User: The target is a SAM domain-containing protein from Euteleostomi, possibly just one domain of it.

Target sequence: MRLTSGSETEDPVTPELSSGTVEEWLEAIKMGQYKEHFSNAGYVTLDSVIYINSSDLGNMGVTLVGHQKKILTSIQSLQTQGTHVQV

Starting minibinder sequence: DLAFSANLSARDLRILRSIYRRRDRFVEAFTGASSPRQKERLANAFFLELLRFERQNPVLKRYIERIEDAVLEMVDENIDWAKLFAEEGQ

This is the structural model for those sequences.
């Protein structure tokens, strides 16, 4: 079993950590280049992330549609599981 | 003959083949592009096209997602993101 990597099947990676999890979530979906974009826009907890839409992503500087889709798909997975907003 | 297309109609196969042709044309144009900004513009046009195909053809969703994933990997490996962020604004 690797950390949150490869061994956990081919499903999207599910973030599980506390208030520092936005950065880890971004790394897990290979979007770590956007850590500062999210922080600068005030998205510092997964609670705040689950309401992001494509307009929000564009406004914060995530302009590649393929990146937007990966991020939004992962957010949808977080919402479906509803379990990883840790305080 | 695609291993994962066993249950696709002739119409669905024709659409999927059209998507592969469009991918090949995109890859040619992307490879020839001279700047990260032009590469990003080309990639965005193709990703929007893929989203449209996916919305219109739900049965093709997983096939289109596999194409999307492969294309995104190539794009990420071939764009200088630091340079693009400096050029495209933040």
């Amino acid at each position: 079993m690797r950390l949150t990597s490869g061994s956990e099947t081919e499903d999207p990676v599910t973030p599980e950590l506390s208030s520092g999890t936005v950065e880890e979530w971004l790394e897990a979906i290979k979007m770590g280049q956007y850590k500062e974009h999210f922080s600068n826009a005030g998205y510092v907890t997964l609670d705040s992330v689950i309401y992001i839409n494509s307009s929000d992503l564009g406004n914060m500087g995530v302009t590649l549609v393929g990146h937007q889709k990966k991020i939004l798909t992962s957010i949808q997975s977080l919402q479906t599981q509803g379990t990883h907003v840790q305080v | 003959d695609l291993a994962f297309s066993a249950n696709l109609s002739a119409r669905d196969l024709r659409i999927l083949r059209s998507i592969y042709r469009r991918r090949d044309r995109f890859v040619e144009a992307f490879t020839g592009a001279s700047s990260p900004r032009q590469k990003e513009r080309l990639a965005n046009a193709f990703f929007l096209e893929l989203l449209r195909f996916e919305r219109q053809n739900p049965v093709l969703k997983r096939y289109i997602e596999r194409i999307e994933d492969a294309v995104l990997e190539m794009v990420d490996e071939n764009i200088d993101w630091a340079k693009l962020f400096a050029e495209e604004g933040q």

All structures and binding outcomes discussed here are computational predictions, and none comes from an assay.

In the first round, what does the binder replacement F85E do?

Model: It is predicted to improve binding. F85, in helix 5, rests against the target's Q33, Y34 and H37, whereas glutamate forms a hydrogen bond to H37. This fairly polar patch may suit a hydrogen-bonding partner better than a phenyl ring. F85E enters the working design.

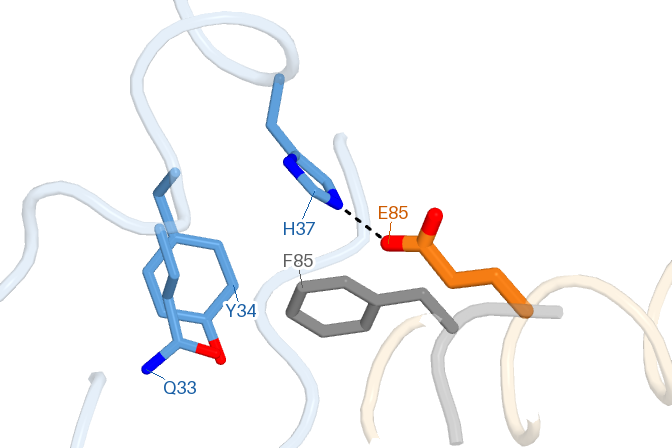
F85E beside the target's Q33, Y34 and H37, with the old side chain gray, the new one orange and target residues blue. Here and below, any dashes link polar atoms that lie close in one sampled model; the discussion ignores those that don't recur across predictions.

User: What about A43I with L48K?

Model: The pair ranks far lower and is dropped. In helix 3, A43 grazes the target's L64 and L48 lies against its V65. The variant cannot be placed reliably on the target, so its contacts are unknown. Crowding at 43 or lost hydrophobic contact at 48 could be responsible.

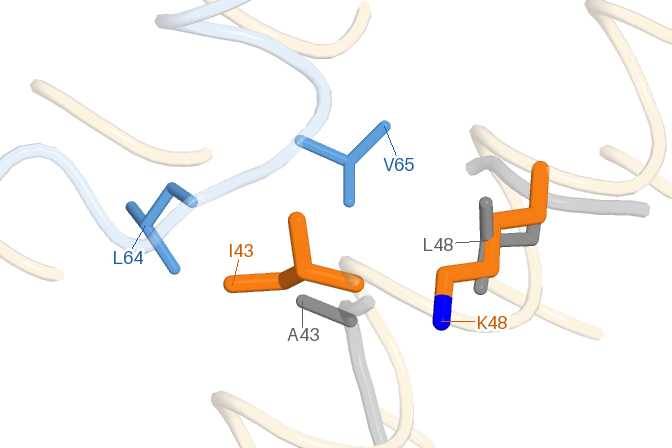
A43I and L48K with the target's L64 and V65.

User: And E68N?

Model: Predicted affinity decreases sharply, so E68 stays. This helix 4 glutamate lies along the target's K69 and forms a salt bridge with it. Asparagine, shorter and neutral, hardly reaches the lysine, suggesting that charge, length or both matter.

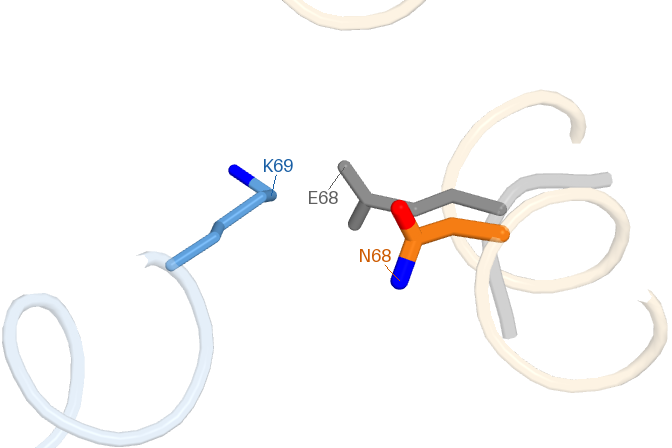
E68N with the target's K69.

User: How does L72F fare?

Model: It is predicted to impair binding severely and is set aside. L72, in helix 4, nestles against the target's G66, H67 and K70. With phenylalanine, no dependable binding arrangement emerges, perhaps because the rigid ring needs more room than this site offers.

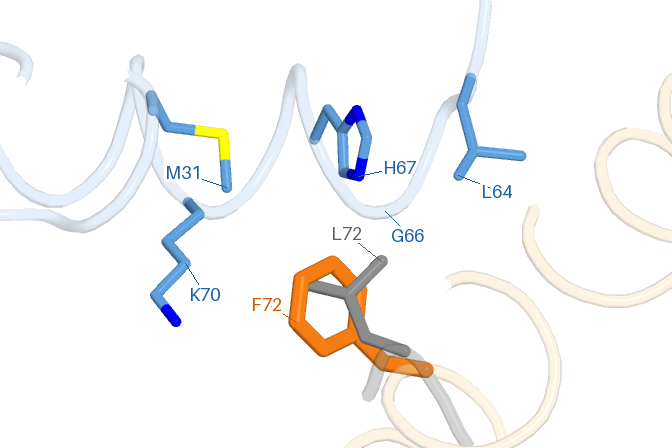
L72F with the target's M31, L64, G66, H67 and K70.

User: What happens with E65N and W81L?

Model: The design ranks higher, and both are kept. In helix 4, E65 only brushes the target's K69, while N65 hydrogen-bonds to it. In helix 5, W81 hydrogen-bonds to the target's Q33 and contacts Q33, L64 and H67, while L81 just skims Y34 and H67. The new bond may help, or losing the bulky ring may ease the fit, but the effects cannot be separated.

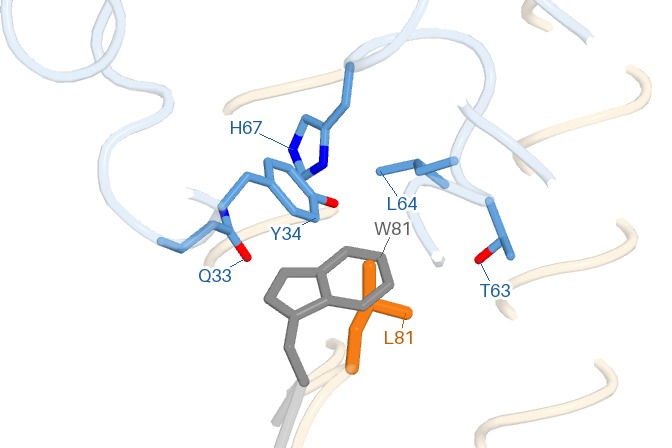
W81L with the target's Q33, Y34, T63, L64 and H67.

User: What does E68N do in this working design?

Model: It again ranks far lower and is rejected. The salt bridge and most of the contact with the target's K69 disappear, and having N65 nearby apparently does not compensate.

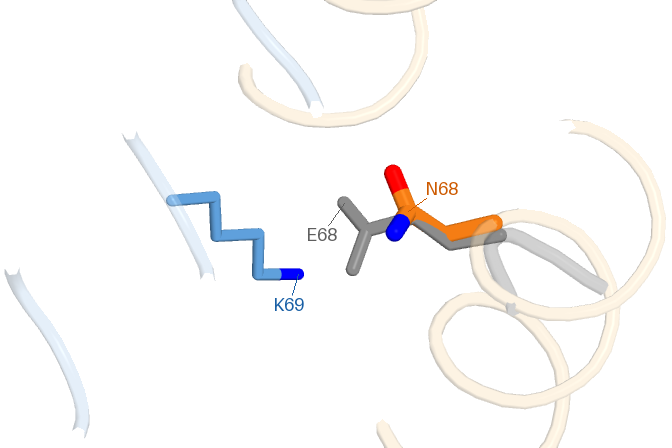
E68N near the target's K69.

User: What about L72R with L81Y?

Model: Predicted affinity decreases steeply, and neither is retained. L72's fit against the target's G66, H67 and K70 and L81's light touch on Y34 and H67 give way to an uncertain placement. Arginine would bring positive charge near K70, a plausible problem, though tyrosine may contribute too.

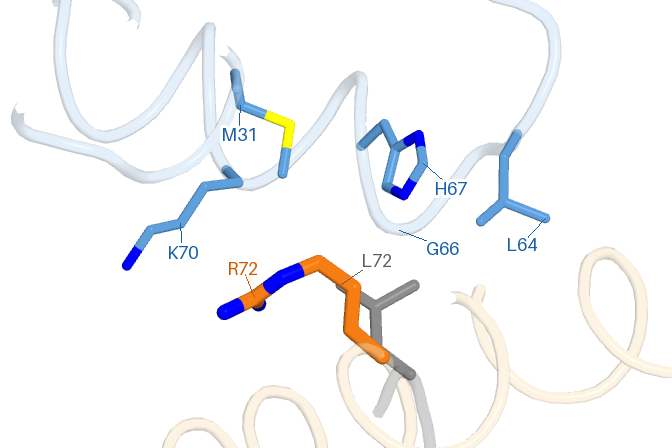
L72R with the target's M31, L64, G66, H67 and K70.

User: And E54T with D69E?

Model: Together they are predicted to impair binding greatly, so both are discarded. E54 in helix 3 forms a salt bridge with the target's K69, and D69 in helix 4 forms one with its K70. Neither new residue keeps a consistent target contact. Threonine removes a charge, while glutamate preserves one but lengthens the side chain, so geometry may matter alongside charge.

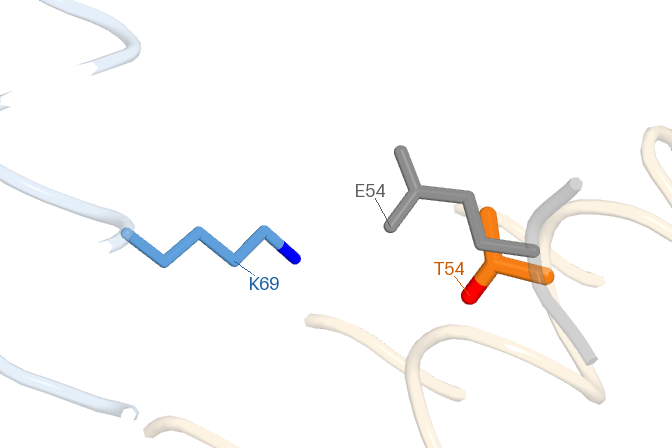
E54T with the target's K69.

User: How do F47L and E85K fare?

Model: This variant ranks far lower and goes no further. F47, in helix 3, covers the target's L64, V65 and G66, while E85 by now only grazes its G61. With no trustworthy model of the new complex, the smaller hydrophobic side chain and the charge reversal both remain suspects.

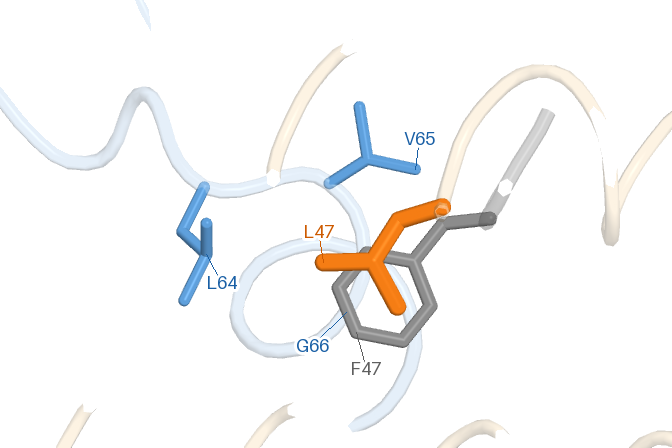
F47L with the target's L64, V65 and G66.

User: What does E40Y do?

Model: Predicted affinity is essentially unchanged, and the working design keeps E40. This helix 3 glutamate hydrogen-bonds to the target's T63. Tyrosine does too, adding a bond to T63's backbone and contact with T63 and L64. Elsewhere, the binder's E85 gains contact with H37, but its D76 loses a hydrogen bond to H67. These changes may cancel out.

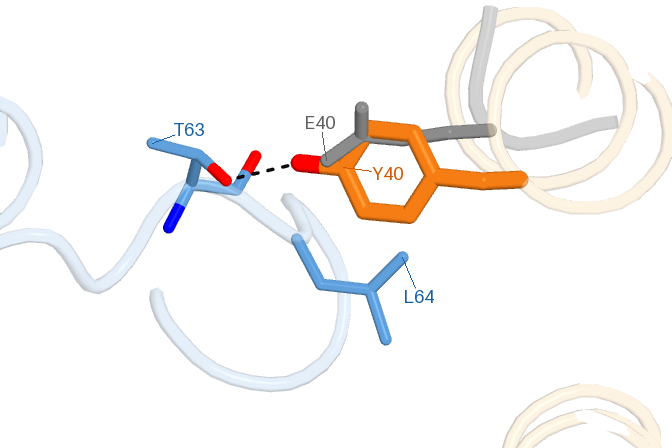
E40Y with the target's T63 and L64.

User: What about E68D with V75I?

Model: Predicted affinity decreases greatly, so neither is adopted. Aspartate keeps the charge but loses E68's salt bridge, scarcely reaching the target's K69. V75, also in helix 4, sits against the target's L64, which the larger isoleucine only brushes. Reach may matter at 68, though V75I could share the blame.

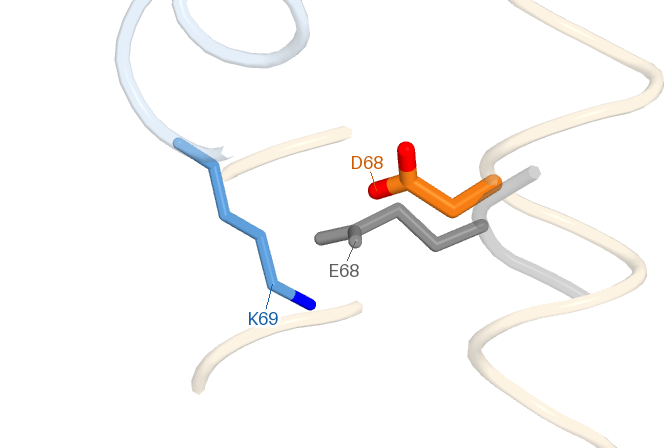
E68D with the target's K69.

User: And N44Y with D76Q?

Model: They are predicted to impair binding severely and are left out. N44, in helix 3, hydrogen-bonds to the backbone of the target's T63 and V65 and contacts L64 and V65. D76, in helix 4, touches and hydrogen-bonds to its H67. The variant has no reliable placement. Tyrosine is unlikely to reproduce a small amide's backbone bonds, but its effect is not isolated.

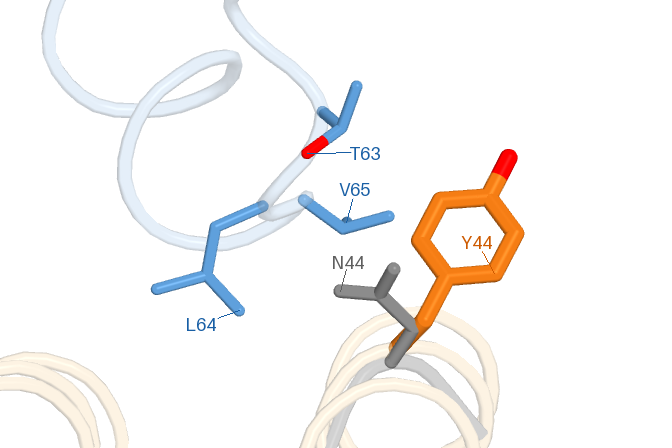
N44Y, laid onto the earlier design's pose, with the target's T63, L64 and V65.

User: What happens with A43L and N65A?

Model: The pair ranks far lower and is dropped. A43 lightly touches the target's L64, N65 hydrogen-bonds to its K69, and the variant's binding arrangement is unresolved. Alanine cannot make that side-chain bond, and leucine, like isoleucine earlier, may crowd position 43.

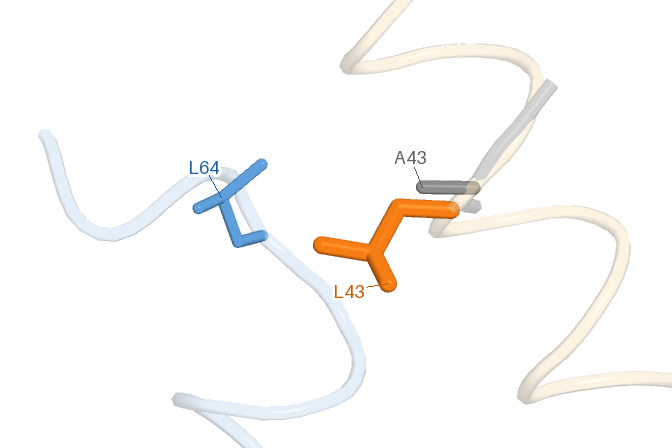
A43L with the target's L64.

User: How about E40Y with L48R?

Model: Predicted affinity increases, and both join the working design. Y40 keeps a hydrogen bond to the target's T63, rests against T63 and L64, and bonds to L64's backbone. R48 contacts the target's V65 as leucine does, presumably through its aliphatic stem. Again the binder's E85 gains contact with H37 and its D76 loses the bond to H67. Since E40Y alone makes little difference, the gain points to L48R or the combination, although R48's contacts do not explain it.

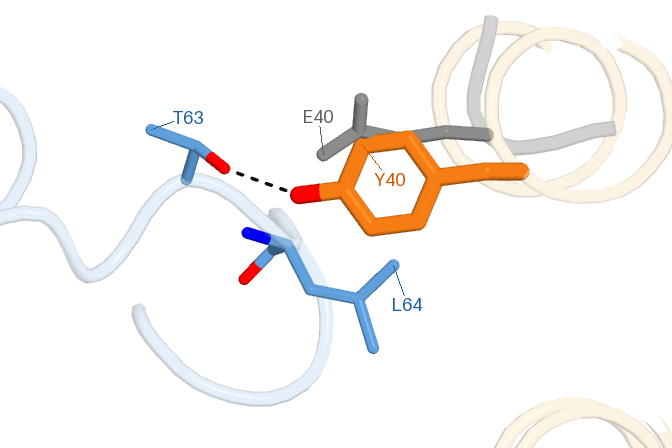
E40Y next to the target's T63 and L64.

User: What does F47L do by itself?

Model: It is predicted to impair binding greatly, so F47 stays. Leucine still meets the target's L64 and V65 but loses G66, and a new contact between the binder's L72 and L64 does not make up for it. A broad ring may be better at covering the backbone that glycine leaves exposed.

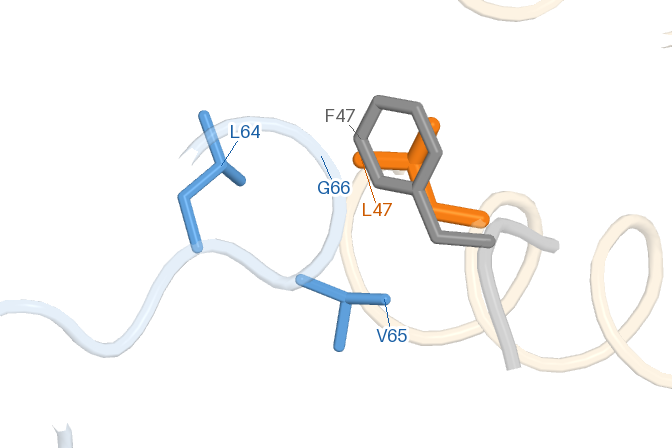
F47L near the target's L64, V65 and G66.

User: And F47A with L72V?

Model: The variant ranks lower and is not kept. Of F47's target partners, A47 retains only V65, while V72 keeps leucine's contacts with G66, H67 and K70. The binder's E85 also loses contact with H37. The missing ring is a plausible cause, but the contacts do not explain why the setback is milder than with F47L.

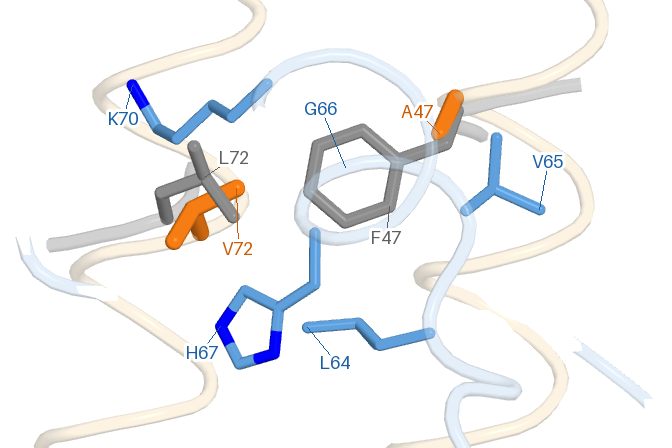
L72V and F47A with the target's L64, V65, G66, H67 and K70.

User: What about F47A with E68N?

Model: Predicted affinity decreases, and the working design stands. A47 again touches only the target's V65. N68 loses the salt bridge but stays against K69 and hydrogen-bonds to G66's backbone. The binder's L72 gains contact with L64, while its E85 loses contact with H37. The backbone bond might explain why the drop is smaller than for E68N alone, though the starting point also differs.

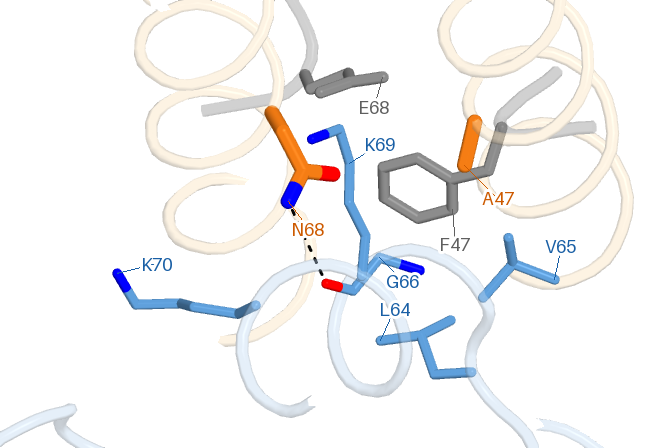
F47A and E68N with the target's L64, V65, G66, K69 and K70.

User: How do D69E and L72Y fare?

Model: They rank far lower and are discarded. D69's salt bridge to the target's K70 and L72's contacts with G66, H67 and K70 give way to a complex that cannot be modelled with confidence. Tyrosine may crowd the site as phenylalanine seems to, and D69E may add to the loss.

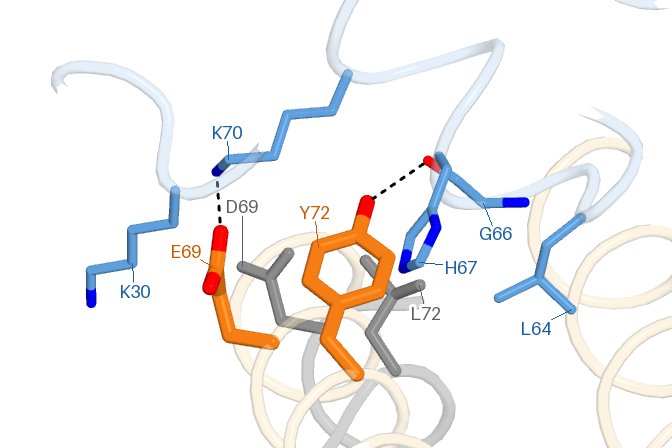
L72Y and D69E with the target's K30, L64, G66, H67 and K70.

User: Which design comes out best overall?

Model: The one from round 14, carrying E40Y, L48R, E65N, W81L and F85E. It ranks far higher than the starting design, and its interface is predicted with confidence.

Final sequence: DLAFSANLSARDLRILRSIYRRRDRFVEAFTGASSPRQKYRLANAFFRELLRFERQNPVLKRYINRIEDAVLEMVDENIDLAKLEAEEGQ

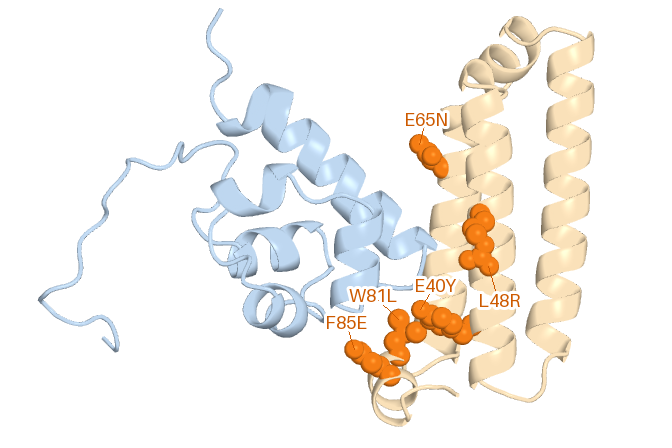
The final complex, with the target pale blue, the binder pale orange and side chains that differ from the start as orange spheres.

User: What does this target want from a binder?

Model: The predictions favor a closely fitted hydrophobic center from helices 3 and 4, with polar partners around it. The binder's F47 supplies a ring over the target's L64, V65 and G66, and L72 a medium aliphatic side chain against G66, H67 and K70, supported by L51 and V75. N44's small amide bonds to the target's backbone.

The target's lysines call for acids of suitable length: E54 and E68 for K69, joined by the amide of N65, and D69 for K70. Toward the edges, the predictions favor E85 beside the target's H37, and Y40 at its T63 and L64 when combined with R48 at its V65.

The clearest things to avoid are shrinking F47, replacing E68 with asparagine and putting a large ring at 72. Bulk at 43 or 44, arginine at 72 and altering the length or charge of the lysine-binding acids also look unfavorable, though most of that evidence comes from paired replacements.